# A nanobody against the copper and silver efflux protein CusF

A methionine lies where a loop runs into a strand on the Cu/Ag efflux protein CusF from Alcaligenaceae, and the starting nanobody (VHH) rested a framework leucine against it. All effects on binding described here were estimated from computed structures, and none has been tested by experiment.

Target sequence: MMRTSAISAFFSFSLRCSAVMAAVAVPLAGVSQAAEPAVQAKASGEVRRVDAANGKVTIKHGAIPELELGAMTLVYRISPELIVLVKPGDNIRFTATRTDGQYWVIAID

Starting nanobody: QVQLVETGGGLVQPGGSLRLSCTASGFTGNFNVYTWYRQAPGKQRELVAVIDIGEDEPNYTDSVRGRFTISRDNTKNMVYLQMNSLKPEDTAVYYCNVWGSDSWGQGTQVTVSS

Computed backbone of the complex, before any changes:
Amino acid sequence: MMRTSAISAFFSFSLRCSAVMAAVAVPLAGVSQAAEPAVQAKASGEVRRVDAANGKVTIKHGAIPELELGAMTLVYRISPELIVLVKPGDNIRFTATRTDGQYWVIAID
Amino acid sequence: QVQLVETGGGLVQPGGSLRLSCTASGFTGNFNVYTWYRQAPGKQRELVAVIDIGEDEPNYTDSVRGRFTISRDNTKNMVYLQMNSLKPEDTAVYYCNVWGSDSWGQGTQVTVSS
Repeated sequence: MMRTSAISAFFSFSLRCSAVMAAVAVPLAGVSQAAEPAVQAKASGEVRRVDAANGKVTIKHGAIPELELGAMTLVYRISPELIVLVKPGDNIRFTATRTDGQYWVIAID
Repeated sequence: QVQLVETGGGLVQPGGSLRLSCTASGFTGNFNVYTWYRQAPGKQRELVAVIDIGEDEPNYTDSVRGRFTISRDNTKNMVYLQMNSLKPEDTAVYYCNVWGSDSWGQGTQVTVSS
């Protein structure tokens, strides 16, 4: 890793009165130390299966490019509060995300 | 650091078959979820298939359902993609991945053309 201390202007040169050399504290070119924000996407689809005991819902949907998903039928995780709002055969609008390697339904319209 | 190596790509005629393989290493446990993605020229990478050991069936993007089969070897960190009835639109670089990893391999090129 480069440690750049801005050490010293060359101070023998009295001709350069107008040079403003701010020793800027090194702006660290950040390796991203924060996780990227979770991508959220609105989508619509047909609920194909509900497994309330395991917190899962299976949804047939069109492409969701924000999540790198084509048209497919996919199992989503879902909270107990939301899963009671859906049943097989429903056509829903929902908000999806990918968190910790899993796809989640986080809102239902 | 998880390392992923995809193999089995190649040039094949429409209607042909290929079997892709993926080895995941650099992790001492087993992964629960294995995936295949693909990226065609000028297109966004897309999920093709996923297998989760907690599910009864794999999931597939609609464009490959019935033609592609994802499977895994439970005794090794290996996953496969059997691709049958290949079409020119299946031409892409194919990548495997495991959920919990943000590492990607080099991928393996599949070209469906005469």

Residues are numbered sequentially along each chain, not by an antibody scheme. The leucine, binder L47, touched target M72 and L69 and made a backbone hydrogen bond with target E68. The binder's CDR2 faced strand residues K56, L74, V75 and R77 of the target, while its CDR3 reached target Q102.

## The acidic stretch of CDR2 and the other binding loops

Design 1 introduced D56A, and the predicted verdict for binding was impairment. Binder D56, in CDR2, had no steady contact with the target, yet the alanine variant could not be placed with confidence. The contacts did not explain the loss, and the starting sequence remained the current lead.

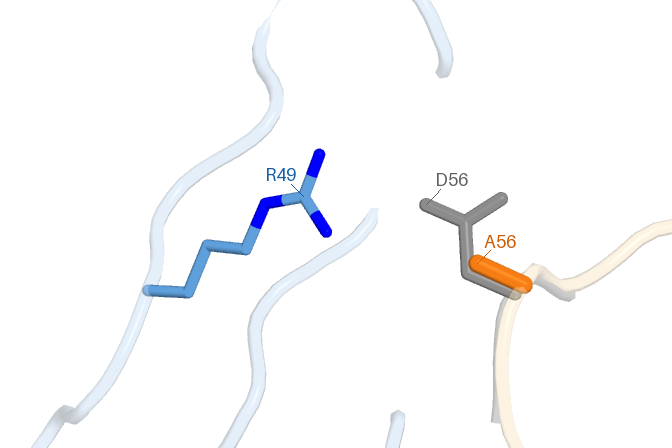
D56A laid onto the earlier pose near target R49, with the old side chain in gray, the new one in orange and the target in blue. The close-ups each come from a single predicted structure, whose polar contacts are dashed; the text follows the consensus of the predictions, so the two can differ.

With N32K and E55S engineered into design 2, the target was predicted to find the nanobody a tighter partner. Binder position 32, in CDR1, made no steady contact before or after. In CDR2, E55 had lain against target K56 and V75 and formed a salt bridge with the lysine, whereas serine only grazed it. That bridge was evidently dispensable, though neither change could be credited alone. Both were carried forward in the current lead.

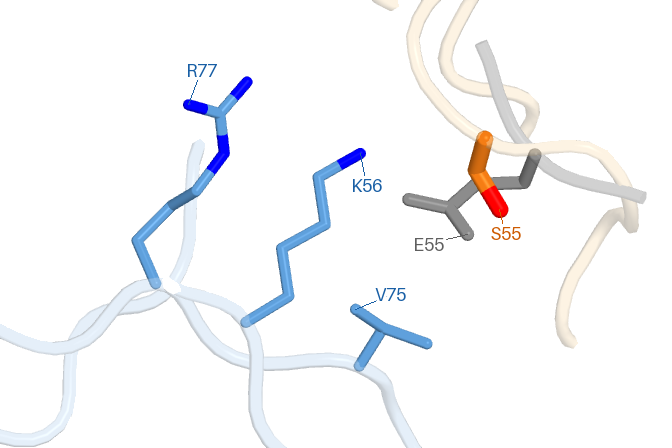
E55S with target K56, V75 and R77.

After E57D and W99H, design 3 showed a large loss in predicted affinity relative to the current lead. Binder E57 had formed a salt bridge with target R49, while W99 in CDR3 had leaned on target D100 and hydrogen-bonded to its backbone. The variant had no reliable pose. Aspartate has less reach than glutamate and histidine less surface than tryptophan, so either could have contributed.

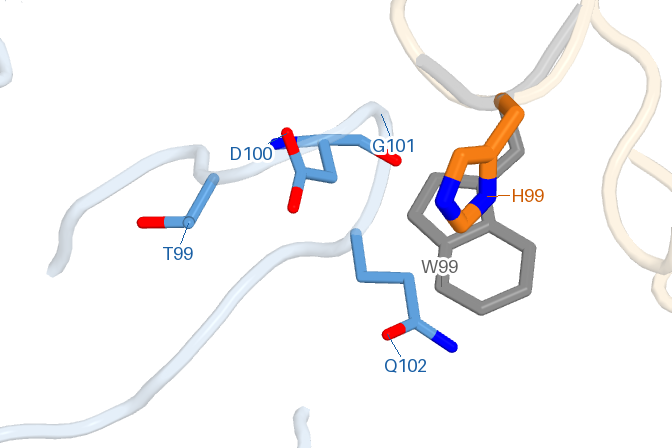
W99H laid onto the earlier pose, with target T99, D100, G101 and Q102.

When G54R and E57D were made in design 4, binding was expected to be much poorer. Binder G54 had no lasting target contact, E57 had paired with target R49, and the new pose was uncertain. An arginine near the target's basic residues may have been repelled, but the shortened acid, shared with the previous design, was also a suspect.

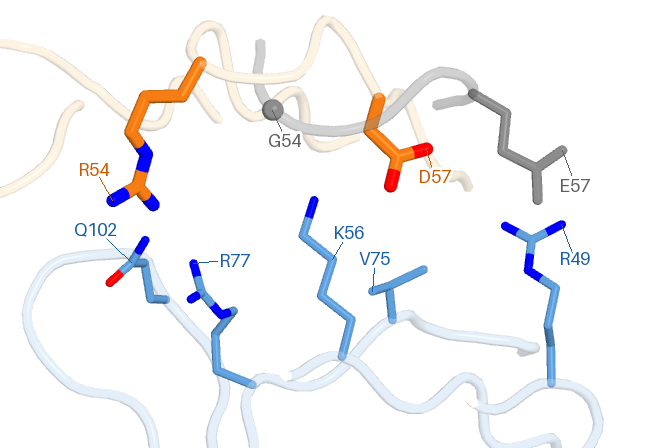
G54R and E57D with target R49, K56, V75, R77 and Q102.

Design 5 introduced G54Y and W99L, and the computed verdict was severe impairment. No dependable complex emerged. Leucine cannot offer a side-chain hydrogen bond to the backbone of target D100, as tryptophan can, and a tyrosine in place of the non-contacting glycine may have strained CDR2. The two effects could not be separated.

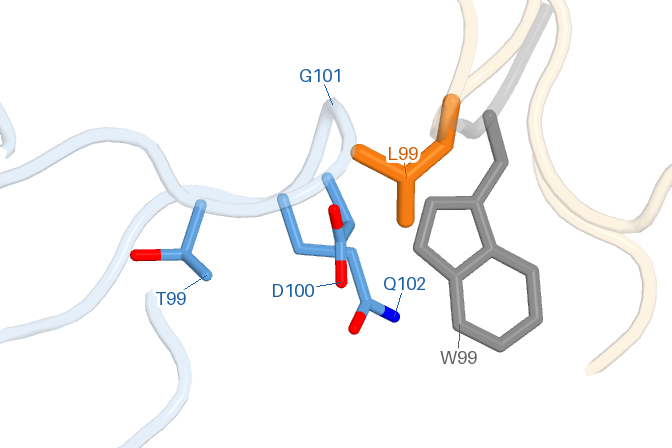
W99L overlaid on the earlier pose beside target T99, D100, G101 and Q102.

## CDR1, CDR2 and the target's strands

With V33L engineered into design 6, the target was predicted to find a looser partner. Binder V33, in CDR1, rested against target Q102, and leucine did the same. The contacts gave no explanation, although the longer side chain may have fitted the space less comfortably.

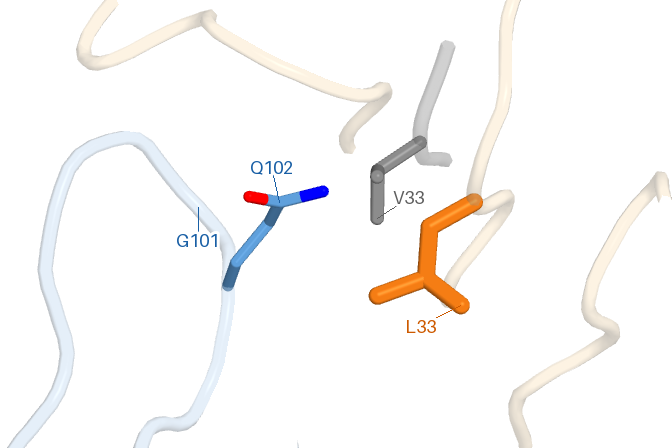
V33L with target G101 and Q102.

After D52E, design 7 showed a gain in predicted affinity over the current lead. Binder D52, in CDR2, had formed a salt bridge with target R77 alone, whereas glutamate bridged both R77 and K56. One extra methylene apparently let the same negative charge reach two basic side chains. This design became the current lead, carrying N32K, D52E and E55S.

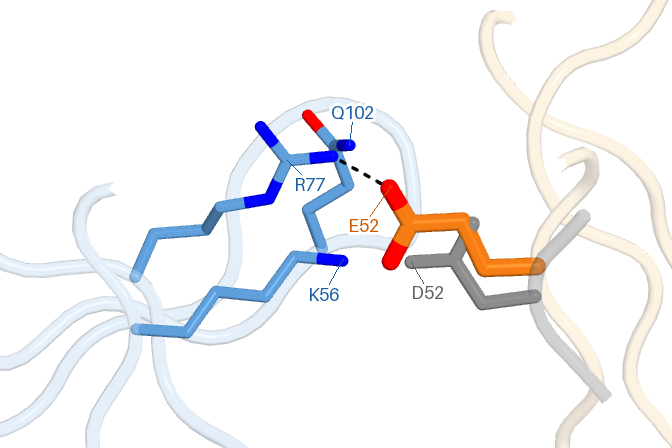
D52E with target K56, R77 and Q102.

When E52L was made in design 8, binding was expected to be far poorer. Leucine could keep neither salt bridge to target K56 and R77, and the nanobody had no convincing placement. As a lone change, this suggested that the basic pair needed a complementary charge, which hydrocarbon of similar bulk could not supply.

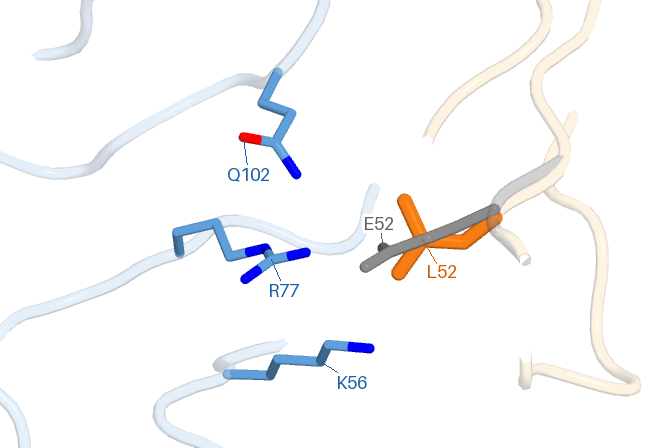
E52L laid onto the earlier pose, with target K56, R77 and Q102.

## Around the target's D100 loop

Design 9 introduced S101D, and the predicted verdict was severe impairment. Binder S101, in CDR3, had no steady partner, while the aspartate brushed target D100. Elsewhere, framework Q44 lost its packing against target P65. Repulsion between the two acids may have shifted the nanobody enough to disturb that contact.

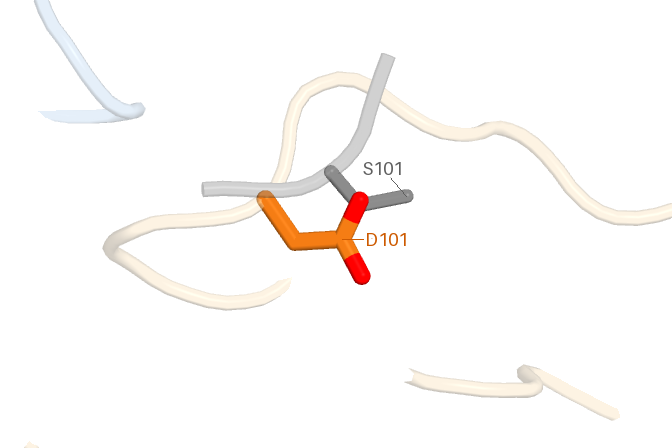
S101D, with no target residue close enough to be drawn.

With Y34A and S101D engineered into design 10, the target was predicted to find a much looser partner. Neither binder Y34, in CDR1, nor S101 had touched the target consistently, and the variant's pose was unresolved. Removing the aromatic ring might have cost the loops internal support, but S101D had already done comparable harm alone.

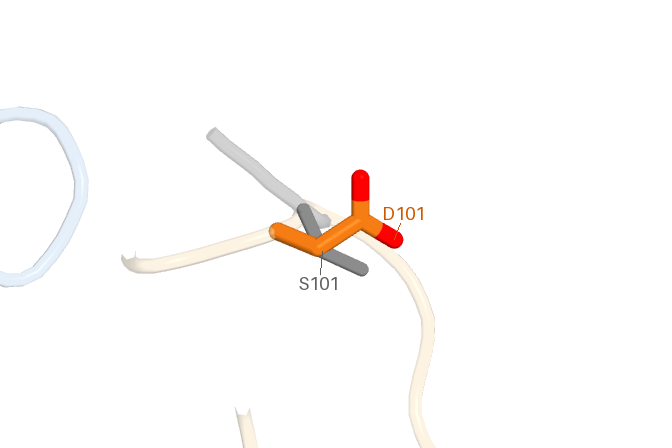
S101D laid onto the earlier pose, with no target residue near enough to show.

After P58A and S101D, design 11 showed a loss in modeled affinity relative to the current lead. Neither position held a steady target contact before or after, but binder E57 gained a salt bridge with target K56. The loss was milder than with S101D alone, hinting that removing the CDR2 proline helped the neighboring glutamate reach the lysine.

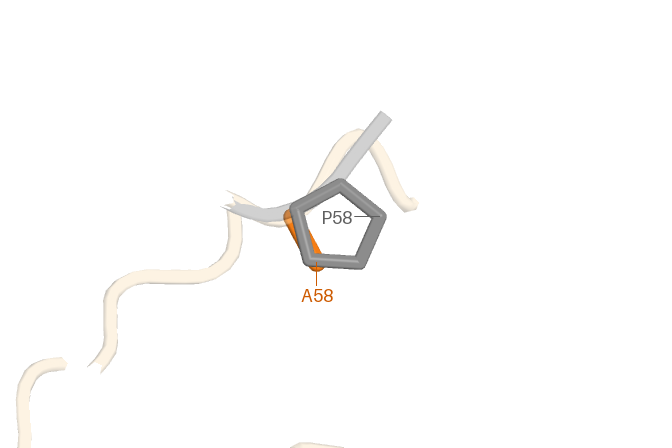
P58A, with no target residue within drawing distance.

When G100A was made in design 12, binding was expected to be comparable. Binder G100, in CDR3, had only grazed target D100, and alanine lightly touched both D100 and G101 of the target. The added methyl seemed to be tolerated without forming useful packing, and it was not carried forward.

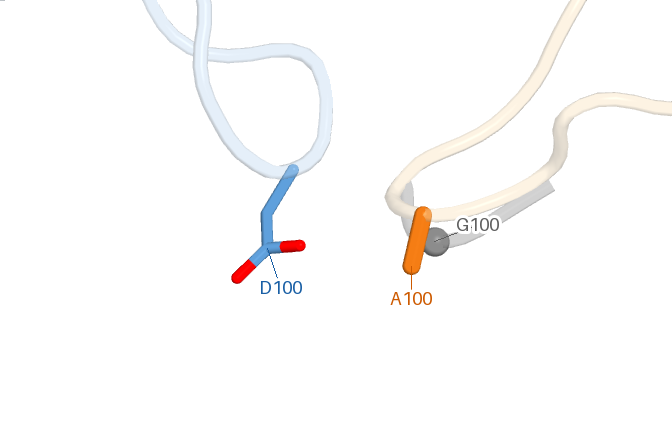
G100A beside target D100.

Design 13 introduced V33F, and the computed verdict was a large impairment. In the current lead, binder V33 made only glancing contact with target G101 and Q102, and phenylalanine left no trustworthy pose. Together with the smaller loss from leucine, this suggested limited room at this CDR1 position.

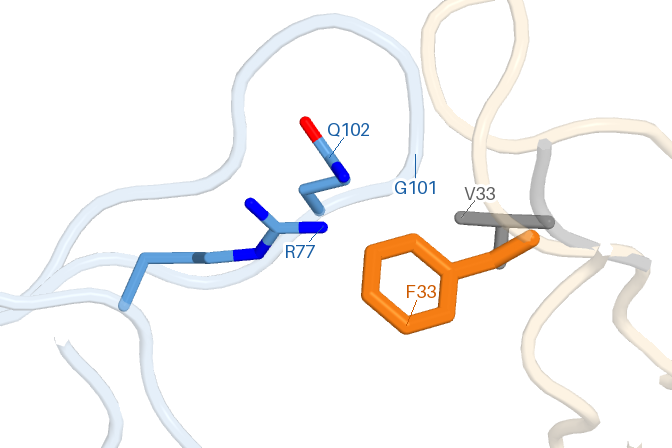
V33F overlaid on the earlier pose, with target R77, G101 and Q102.

With G100A and S101D engineered into design 14, the target was predicted to find a far looser partner. The original pair had offered only a faint touch from binder G100 to target D100, and the variant could not be placed reliably. Since G100A alone was neutral and S101D alone was damaging, the aspartate was the likelier cause.

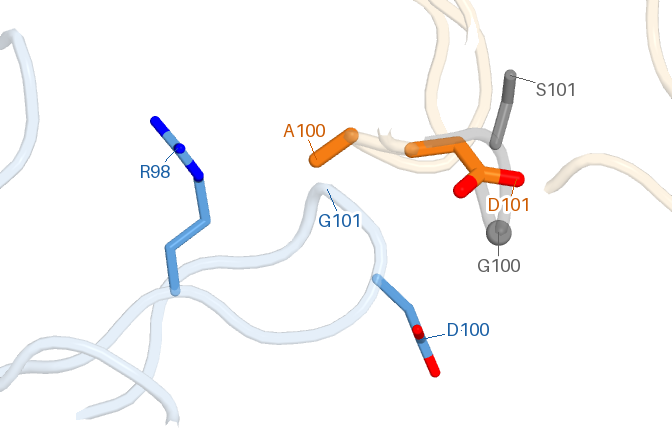
G100A and S101D laid onto the earlier pose, with target R98, D100 and G101.

## The three CDRs across the strands and loop

After V33L and E52I, design 15 showed a steep loss in predicted affinity. Binder V33 had skimmed target G101 and Q102, and E52 had bridged target K56 and R77. No clear pose remained. V33L had been unfavorable alone, and isoleucine removed the charge at position 52 as leucine had, so both changes probably contributed.

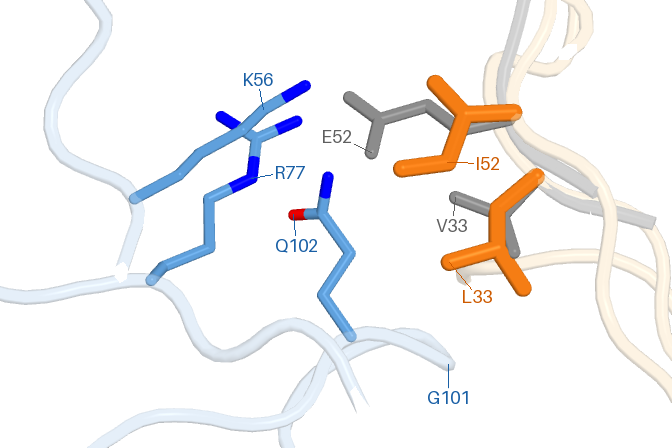
V33L and E52I overlaid on the earlier pose, with target K56, R77, G101 and Q102.

When P58A and W99S were made in design 16, binding was expected to be much better. Binder position 58 still had no steady contact. Serine gave up the tryptophan's packing and hydrogen bond at target D100, merely brushing that residue and G101, and framework Y37 lost a hydrogen bond to target Y103. In exchange, CDR1 engaged: binder K32 formed a salt bridge with target D100 and lay against Q102, while binder V33 settled onto target G101.

Removing the bulky indole may have let CDR1 approach this target loop, where a lysine suits the acidic side chain. However, W99S was never tried alone, and the earlier histidine and leucine replacements had fared badly alongside other changes, so the credit belonged to the pair. Both P58A and W99S joined the current lead.

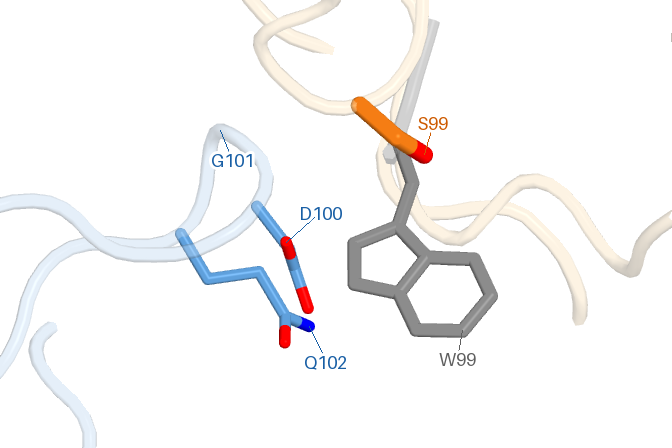
W99S with target D100, G101 and Q102.

Design 17 introduced E52S and S99D, and the predicted verdict was severe impairment. The nanobody took a different pose. Binder position 52 lost its bridges to target K56 and R77 and only grazed target T73. Binder position 99 left the target's D100 loop, forming a salt bridge with target R49 and a backbone hydrogen bond to target K56. These new bonds apparently did not make up for the arrangement that was lost.

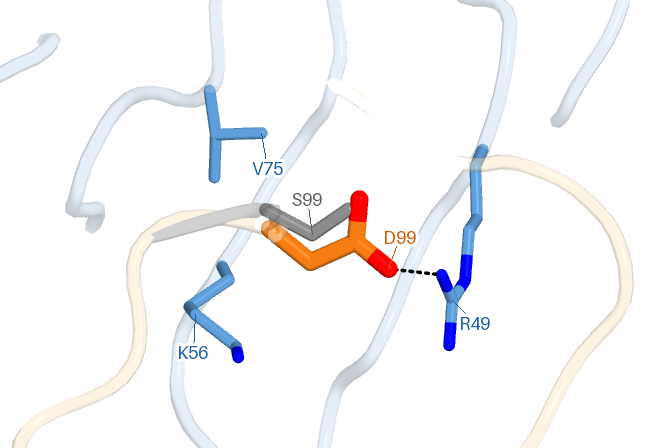
S99D with target R49, K56 and V75, the old binder laid onto the new pose.

With E52W and N59I engineered into design 18, the target was predicted to find a much looser partner. Binder E52 had held target K56 and R77, and binder N59 had rested on target L74. The variant gave no credible pose. Isoleucine might suit a leucine neighbor, but any benefit was probably hidden by replacing the acid with a large neutral ring.

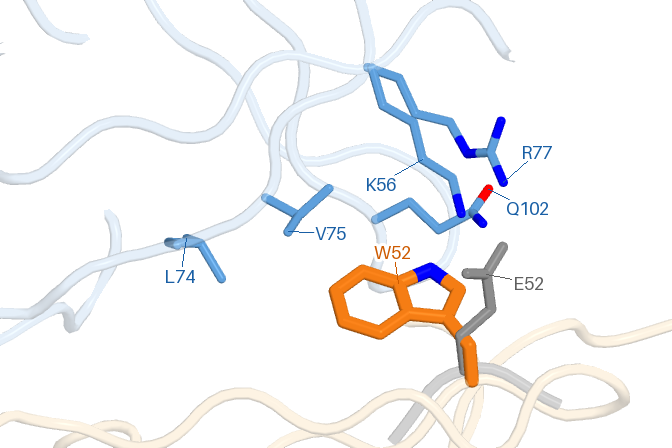
E52W laid onto the earlier pose, with target K56, L74, V75, R77 and Q102.

After E52Y and E57I, design 19 showed a large loss in computed affinity. In the current lead, binder E57 lay against target V75 and shared target K56 with binder E52, which also bridged target R77. With both acids gone, the placement was uncertain, plausibly because this basic patch had lost its salt-bridge partners.

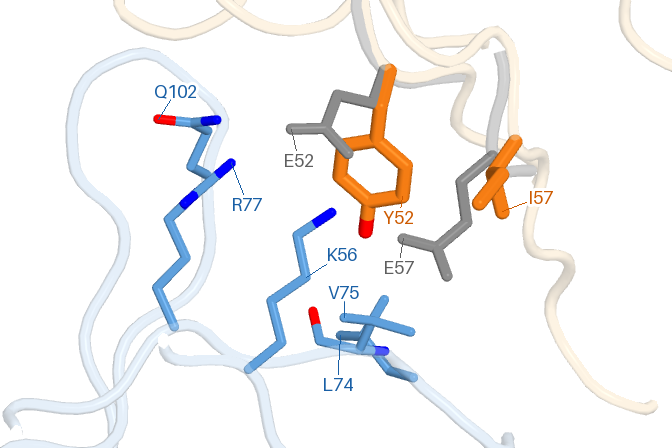
E52Y and E57I overlaid on the earlier pose, with target K56, L74, V75, R77 and Q102.

## The whole interface

Design 16 was the best overall, carrying N32K, D52E, E55S, P58A and W99S. It was predicted to bind far better than the starting nanobody, and its interface was modeled with confidence.

Final nanobody: QVQLVETGGGLVQPGGSLRLSCTASGFTGNFKVYTWYRQAPGKQRELVAVIEIGSDEANYTDSVRGRFTISRDNTKNMVYLQMNSLKPEDTAVYYCNVSGSDSWGQGTQVTVSS

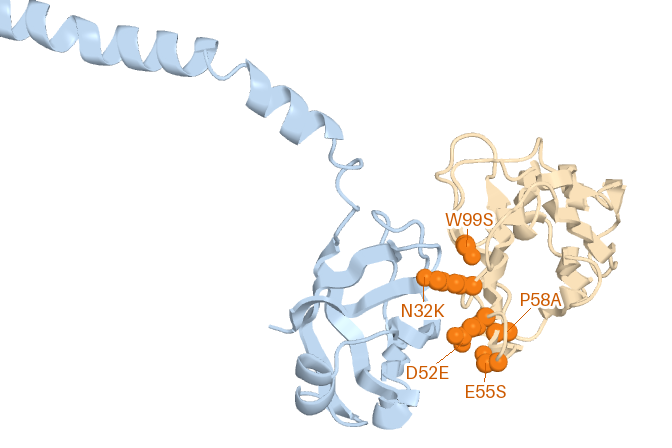
The whole final complex, with the target in pale blue, the binder in pale orange and the side chains that differ from the start as orange spheres.

The framework, which was never varied, supplied much of the modeled interface. Binder Y37, R45 and L47 held target E68 through packing, a salt bridge and a backbone hydrogen bond, respectively, and L47 also nestled against target L69, M72 and Y103. Binder Q44 engaged target P65, while binder T61 and D62 hydrogen-bonded to the backbone of target A71.

In CDR2, the predictions most clearly favored glutamate at binder position 52, long enough to pair with both target K56 and R77. They also supported keeping binder E57 against target K56 and V75, although it was only ever changed in combination. At the target's D100 loop, they favored a binder with lysine at 32, a compact valine at 33 and serine at 99, accompanied in CDR2 by serine at 55 and alanine at 58. Of these five, only the valine was supported by single changes.

The predictions argued against an uncharged residue at binder position 52, larger side chains at 33, aspartate at 101 and alanine at 56. Less directly, they also favored keeping glycine at 54 over a bulky replacement.